# A helical minibinder against a Methanoculleus FAS1 domain

This site is largely polar: threonines, serines, acidic side chains and exposed loop backbone, with only a little hydrocarbon among them. Water already satisfies such groups well, so a binder must replace the hydrogen bonds it displaces while finding enough surface to bury.

The target is a FAS1 domain-containing protein from Methanoculleus, possibly a single domain of it, and the binder is an 82-residue minibinder that meets it with two helices. Every structure and outcome here is computed, and none rests on a binding measurement.

Target sequence: MKNIIETAKDDGRFNTLLKAIDAAGLTETLSNQGPFTVFAPTNGAFNQIPKDQLNSILSDKEQLSAILKYHVVSGKMMASDVTQQNSIQTLEGDSLTIDTSQGTVRVNNARITETDIECTNGVCHVIDSVLVPKKAEVPAQR

Starting binder: DRSRRRRRKKLRQFRAHLNLFMESFRNKYERFREKVAEILKKGGGGDPEAAKEVRKARREFRRQMRRLYRQMMRHLRKILSQ

This is the structural model for those sequences.
């Protein structure tokens, strides 16, 4: 069994996430500390972000770090734990809303598609879109 | 009304978890099968190293499945005890 970073590297679906983690300076934390629960967006999830918006996020290390910490929860929450919550506080400080009303498990607007990827220092759940804290959201266009 | 709403919420949570369990199983099984197929293409039939790698992949897949199943049973048991 491998740590969160090694597990994501071996999986192959999380290359963009891993690059973002490294750019934000969070690789050591997610490799060596914990336990953590990580909601891990796939490469496909990142591809849904408009390129100009993604480039803006990646060029602002403070904003990128906040966004990535919004994907991380302190402690080990397996799917049974997550599905029984209404909200979960993240390392970023803001909370995620858990919605089970439509036969899916959603974290904010992202759907969990695969769960309970066990790591030495926590657990990962795969999500189909990137979680963005409200402070980092781009205002309505004008 | 409050008791009924709470019971409906617990059932929704369990149903969502069950759907996620089934999707997780399908995704993990598909990746396991792809991994085995790749190992066998490289090593061919009868290769001891390929056989070792297939056994390792199978043990990992079984461990993942046992974890998923335990979490479903834990959730179910909690509902039944309420």
């Amino acid at each position: 069994m491998k740590n969160i970073i090694e597990t994501a590297k071996d999986d192959g679906r999380f290359n963009t996430l891993l690059k973002a983690i490294d750019a934000a300076g969070l690789t050591e934390t997610l490799s060596n500390q914990g336990p953590f629960t990580v909601f891990a967006p796939t490469n496909g999830a990142f591809n849904q972000i408009p390129k100009d918006q993604l480039n803006s996020i990646l060029s602002d290390k403070e904003q990128l770090s906040a966004i990535l910490k919004y994907h991380v929860v302190s402690g080990k929450m397996m799917a049974s734990d997550v599905t029984q919550q209404n909200s979960i506080q993240t390392l970023e400080g803001d909370s995620l809303t858990i919605d089970t009303s439509q036969g899916t498990v959603r974290v904010n607007n992202a759907r969990i598609t695969e769960t309970d990827i066990e790591c030495t220092n926590g657990v990962c759940h795969v999500i189909d879109s990137v979680l963005v804290p409200k402070k980092a959201e781009v205002p309505a266009q004008r | 009304d409050r008791s009924r709403r709470r019971r409906r919420k617990k059932l929704r949570q369990f149903r969502a978890h069950l759907n996620l369990f089934m999707e997780s199983f399908r995704n993990k099984y598909e990746r396991f099968r792809e991994k085995v197929a790749e190992i066998l293409k490289k090593g061919g039939g009868g290769d001891p190293e390929a056989a070792k790698e297939v056994r390792k992949a199978r043990r990992e897949f079984r461990r993942q499945m046992r974890r998923l199943y335990r979490q479903m049973m834990r959730h179910l048991r909690k509902i039944l005890s309420q």

Substitutions always refer to the binder. Each variant is made from the best design so far and compared with it.

## Helix 1 along the target's loops

The first variant is K28->R. The helix 1 lysine forms a salt bridge with target E114 and a hydrogen bond to the backbone of T115. The substitution is predicted to improve binding and is carried forward. Arginine keeps these contacts and adds the backbone of target D116, probably because its broad guanidinium group can serve several acceptors at once.

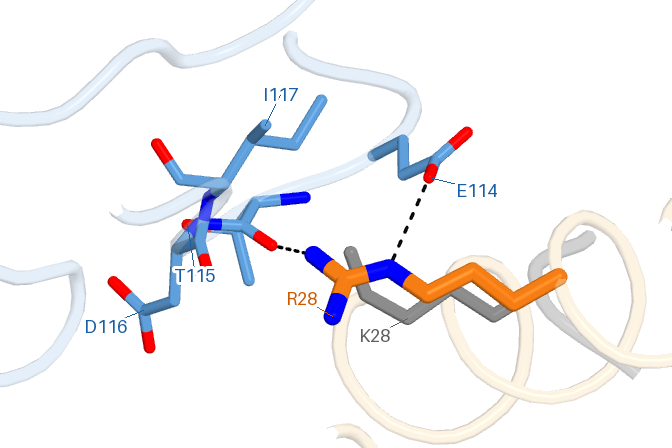
K28->R beside target E114, T115, D116 and I117, with the old side chain gray, the new one orange and the target's residues blue. In every panel, a dashed line is a polar contact in that particular model; the description keeps to bonds found in a majority of the models.

The next variant combines R12->N, N27->T and R62->E. R12 grazes target T100 and S101, N27 hydrogen-bonds to the backbone of target T113, and R62 has no stable contact. Predicted binding stays about the same. T27 rests against target E114 instead, and binder R31 moves its salt bridge from E114 to target D11, so gains and losses may cancel.

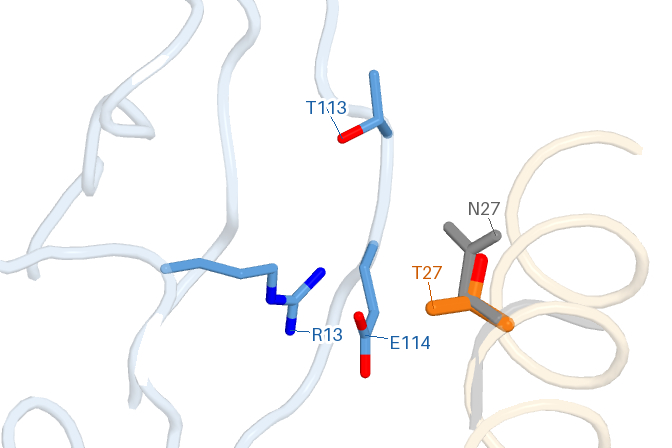
N27->T with target R13, T113 and E114.

Q13->K replaces a helix 1 glutamine that lies against target T83 and hydrogen-bonds to its backbone. This is predicted to impair binding greatly. Lysine keeps both interactions, but binder K9, H17 and L20 lose contact with target N86, S80 and T113, respectively. The helix may sit differently, though the contacts do not explain so large a drop.

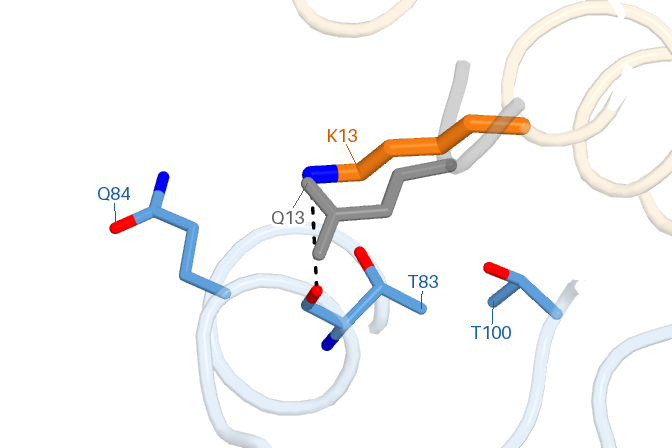
Q13->K with target T83, Q84 and T100.

S24->R changes a serine that sits against target E114 and hydrogen-bonds to the backbone of T115. It is predicted to impair binding severely, and the model cannot place the binder reliably. With no new contacts to read, one can only infer that arginine is too long for a position so close to the loop.

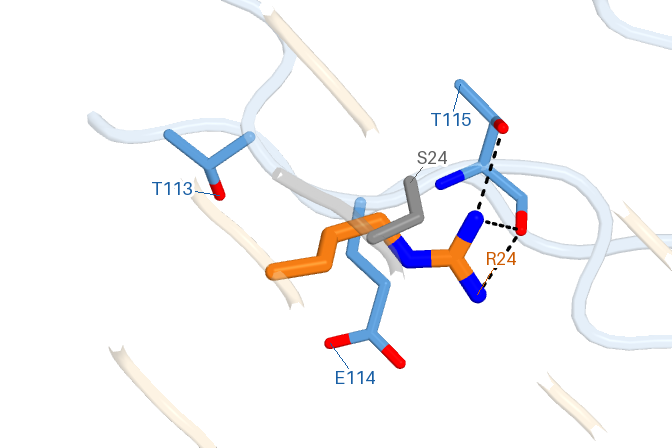
S24->R with target T113, E114 and T115.

R12->N and Q13->K return together with H75->A, which removes a helix 2 histidine lying against target S80. Little change in binding is predicted. N12 meets target S101, K13 keeps the backbone bond to T83, and A75 hardly reaches S80. The cost of lysine at 13 apparently depends on its surroundings, but neither companion can be singled out as offsetting it.

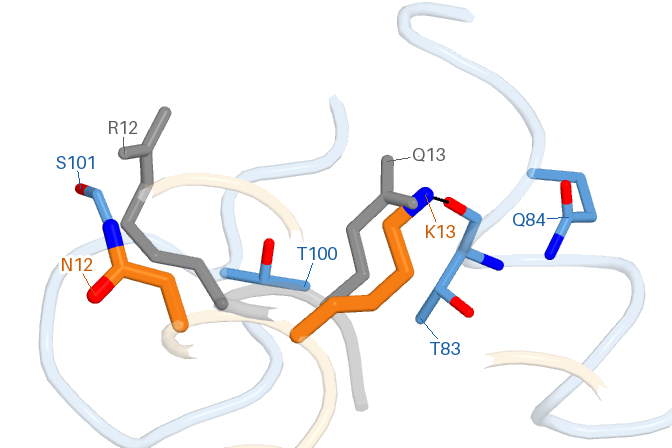
Q13->K and R12->N with target T83, Q84, T100 and S101.

## Positions around the rim

F21->Y adds a hydroxyl to a helix 1 ring that has no lasting target contact. The prediction for binding is essentially unchanged. Tyrosine reaches target T115, while binder K9 and Q13 let go of target N86 and T83, which suggests an even trade.

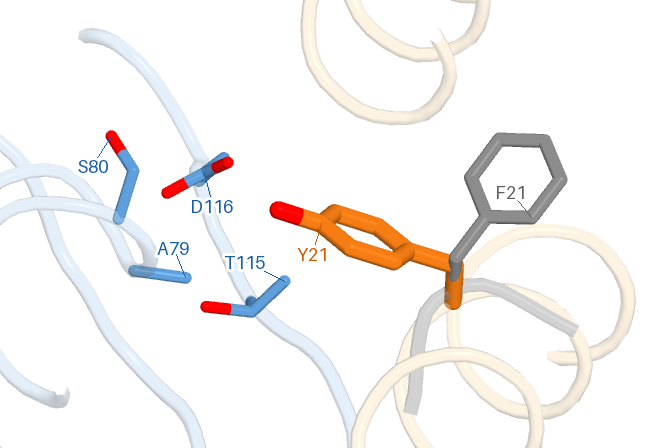
F21->Y with target A79, S80, T115 and D116.

K78->E reverses the charge of a helix 2 lysine that only brushes target Q84. It has no clear effect on predicted binding. Glutamate hydrogen-bonds to Q84, but a bond at the rim probably gains little over one to water.

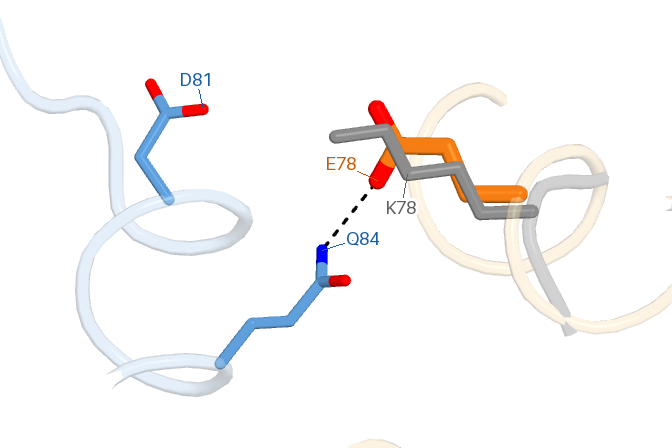
K78->E with target D81 and Q84.

R12->M puts a flexible, nonpolar side chain where arginine skims target T100 and S101. Binding is predicted to hold steady. Methionine settles against S101, presumably burying too little to matter.

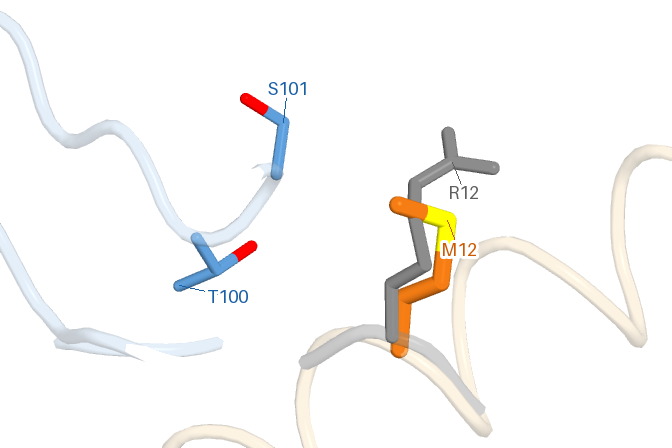
R12->M with target T100 and S101.

R12->Y tries an aromatic ring in place of the same loosely engaged arginine. Predicted binding is again similar. Tyrosine stays just as marginal to target T100 and S101, so this position seems to ask for no particular chemistry.

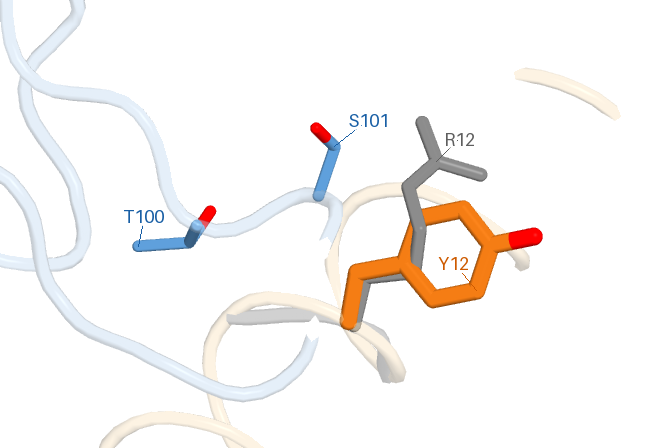
R12->Y with target T100 and S101.

## The E114 loop and the patch around S80

One variant joins S24->T, N27->T and K78->I. S24 and N27 hydrogen-bond to the backbone of target T115 and T113, respectively, and S24 also touches E114; K78 is at the fringe of target Q84. Together they are predicted to improve binding, and all three join R28 in the best design so far.

T24 preserves serine's contacts, T27 lies against target E114, and I78 rests on Q84. Binder R31 again switches from target E114 to D11. The branched side chains may bury more surface while the essential shape of the interface holds. N27->T also appeared in a neutral combination, and no variant isolates the source of this gain.

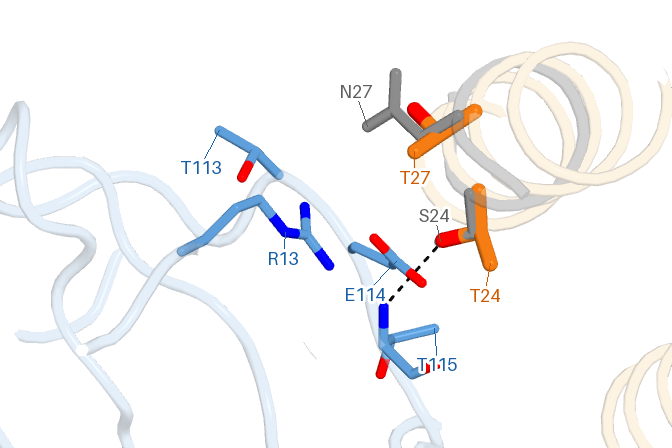
S24->T and N27->T with target R13, T113, E114 and T115.

Q13->S shortens the glutamine that touches target T83 and bonds to its backbone. No appreciable change in binding is predicted. Serine gives up the packing but retains the hydrogen bond, so glutamine's length seems dispensable.

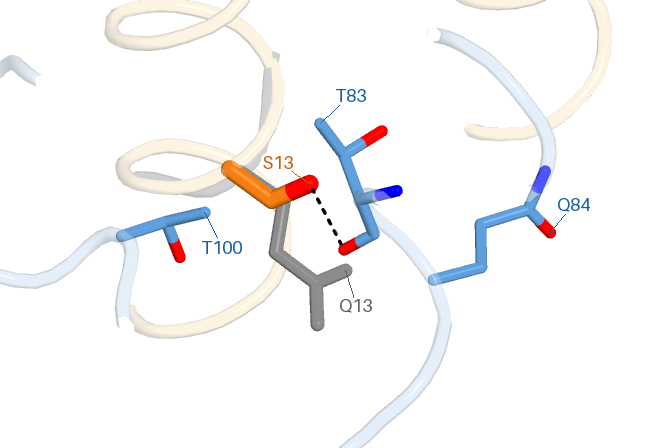
Q13->S with target T83, Q84 and T100.

F21->Y is next combined with Q64->R and Q71->N in helix 2. F21 and Q64 have no steady partners, whereas Q71 lies against target M78 and hydrogen-bonds to S80. The combination is predicted to impair binding. Y21 reaches target T115, R64 finds nothing, and N71 keeps only faint contacts. Binder K9 and Q13 also lose target N86 and T83. Loosening both helices at once may be the cause.

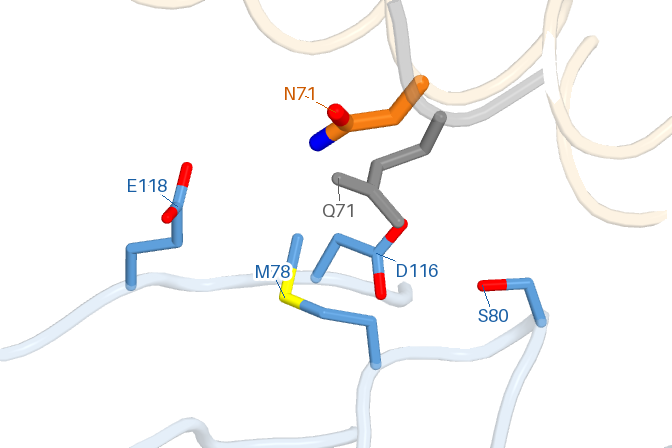
Q71->N with target M78, S80, D116 and E118.

H17->L swaps a helix 1 histidine lying against target A79 and S80 for a purely nonpolar side chain. The model predicts that this impairs binding. Leucine touches the same residues, but binder Q71 loses its bond to target S80, and I78 leaves Q84. Histidine's flat, polar ring may suit this hydroxyl-bearing patch better.

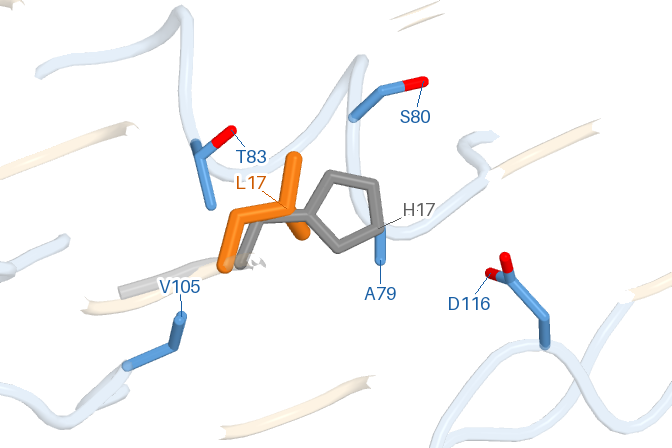
H17->L with target A79, S80, T83, V105 and D116.

Q64->R and Q71->N come back with Q13->K, altering the uninvolved Q64, the Q71 contacts with target M78 and S80, and the Q13 contact with T83. Predicted binding is about level. K13 largely disengages and R64 remains free, but N71 touches M78 and hydrogen-bonds to S80, including its backbone. That hold may compensate, although the contacts leave unclear why K13 is tolerated here.

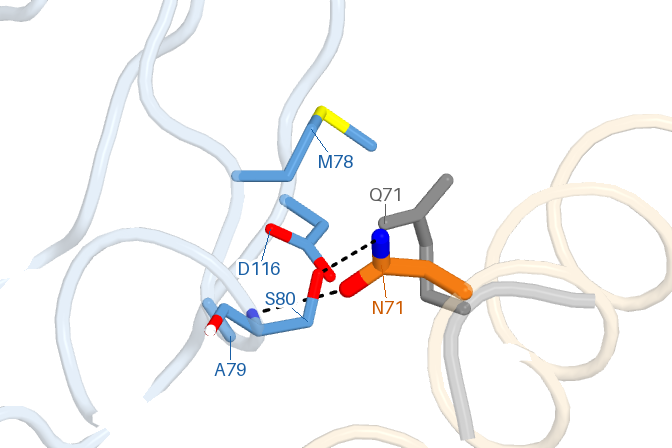
Q71->N with target M78, A79, S80 and D116.

## Outer positions and the two contact helices

R33->P replaces a helix 1 arginine that makes no steady target contact. It leaves predicted binding much as it was. Proline makes no contact either, but since it lacks a backbone NH and tends to break helices, this is weak evidence that the fold would tolerate it.

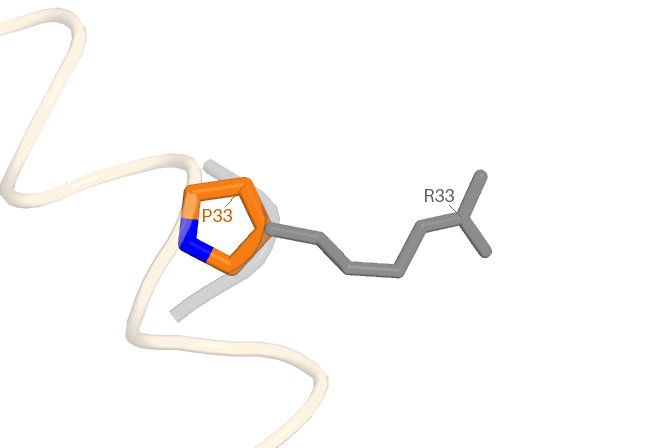
R33->P, with no target residue near enough to be drawn.

R12->N, H17->L and R62->E are then tried together. R12 is at the edge of target T100 and S101, H17 lies against A79 and S80, and R62 has no partner. The set is predicted to impair binding. N12 touches S101, L17 keeps histidine's neighbors, and binder Q71 and I78 again lose their bond to target S80 and contact with Q84. Leucine is the likely cause, since it gives a similar result alone.

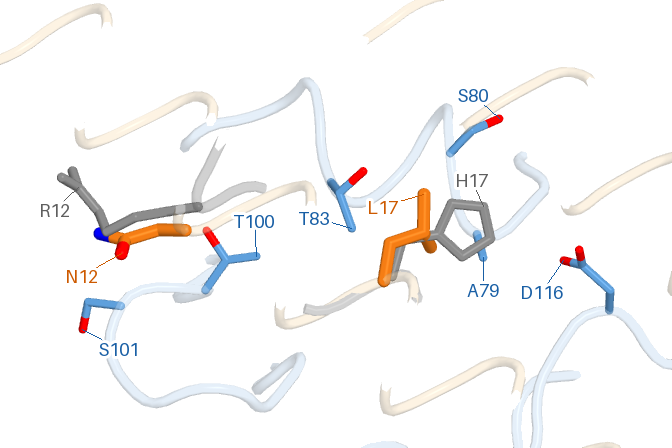
H17->L and R12->N with target A79, S80, T83, T100, S101 and D116.

Another variant carries K9->Q, N19->S and R74->H. In helix 1, K9 hydrogen-bonds to target N86 and N19 to the backbone of G103; in helix 2, R74 just reaches target S80. Impaired binding is predicted. S19 keeps its bond, but Q9 and H74 have no stable contact, and binder A16 and L20 lose target T104 and T113. Helix 1 may have shifted. The N86 bond is also lost in neutral variants, so it is unlikely to explain the result alone.

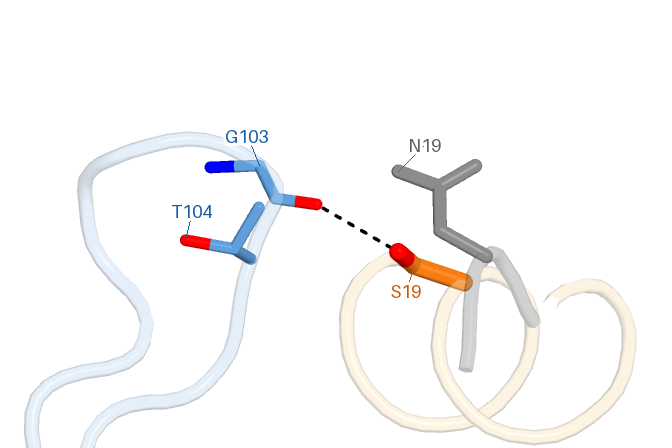
N19->S with target G103 and T104.

Q71->N by itself shortens the amide that touches target M78 and bonds to S80. Binding is predicted to remain comparable. Asparagine keeps M78 but loses the hydrogen bond, which suggests that this bond is not essential and that its loss does not fully explain the H17->L result.

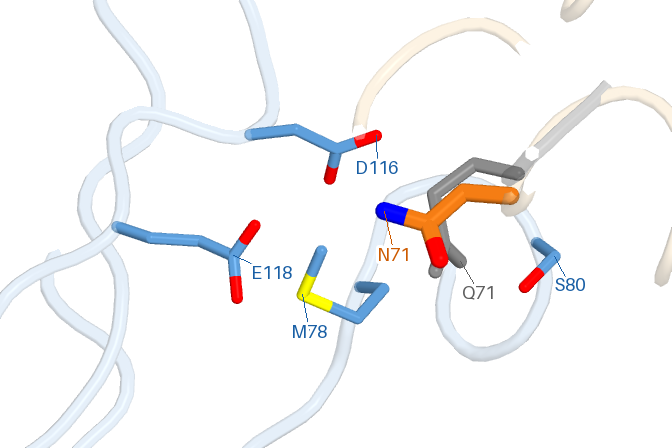
Q71->N with target M78, S80, D116 and E118.

## What the target asks of a binder

The best design overall carries S24->T, N27->T, K28->R and K78->I. It is predicted to improve binding greatly over the start, and its interface is modelled with confidence.

Final binder: DRSRRRRRKKLRQFRAHLNLFMETFRTRYERFREKVAEILKKGGGGDPEAAKEVRKARREFRRQMRRLYRQMMRHLRIILSQ

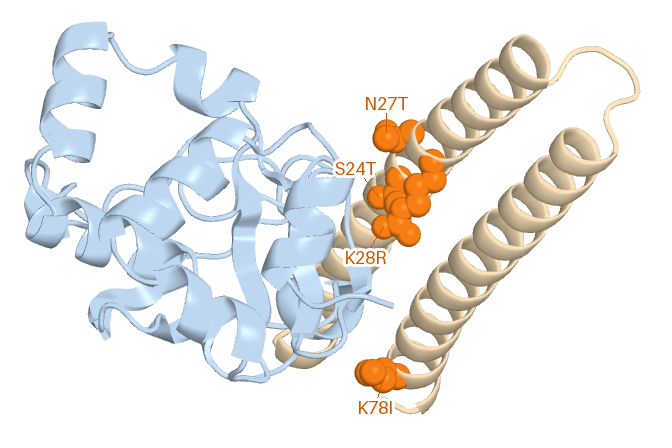
The whole final complex, with the target pale blue, the binder pale orange and the side chains that differ from the start as orange spheres.

The predictions favor a helix laid closely along the target's T113–D116 loop. Binder position 28 does best with arginine, which pairs with E114 and bonds to the loop backbone. Position 24 suits a small hydroxyl side chain that bonds to the T115 backbone. Threonines at 24 and 27 and isoleucine at 78 are favored as a set, and histidine is preferred at 17, against target A79 and S80.

Binder L20 supplies the nonpolar center against target V105 and I112, while binder E23, R31 and R67 pair with target R111, D11 and E118. These positions were never varied, so their importance is inferred from contacts alone. Position 12 accepts varied side chains, and 13 and 71 tolerate shorter polar ones.

The predictions argue against arginine at 24, leucine at 17 and lysine introduced alone at 13. They also disfavor changing 9, 19 and 74 together to glutamine, serine and histidine, and combining Y21 with R64 and N71.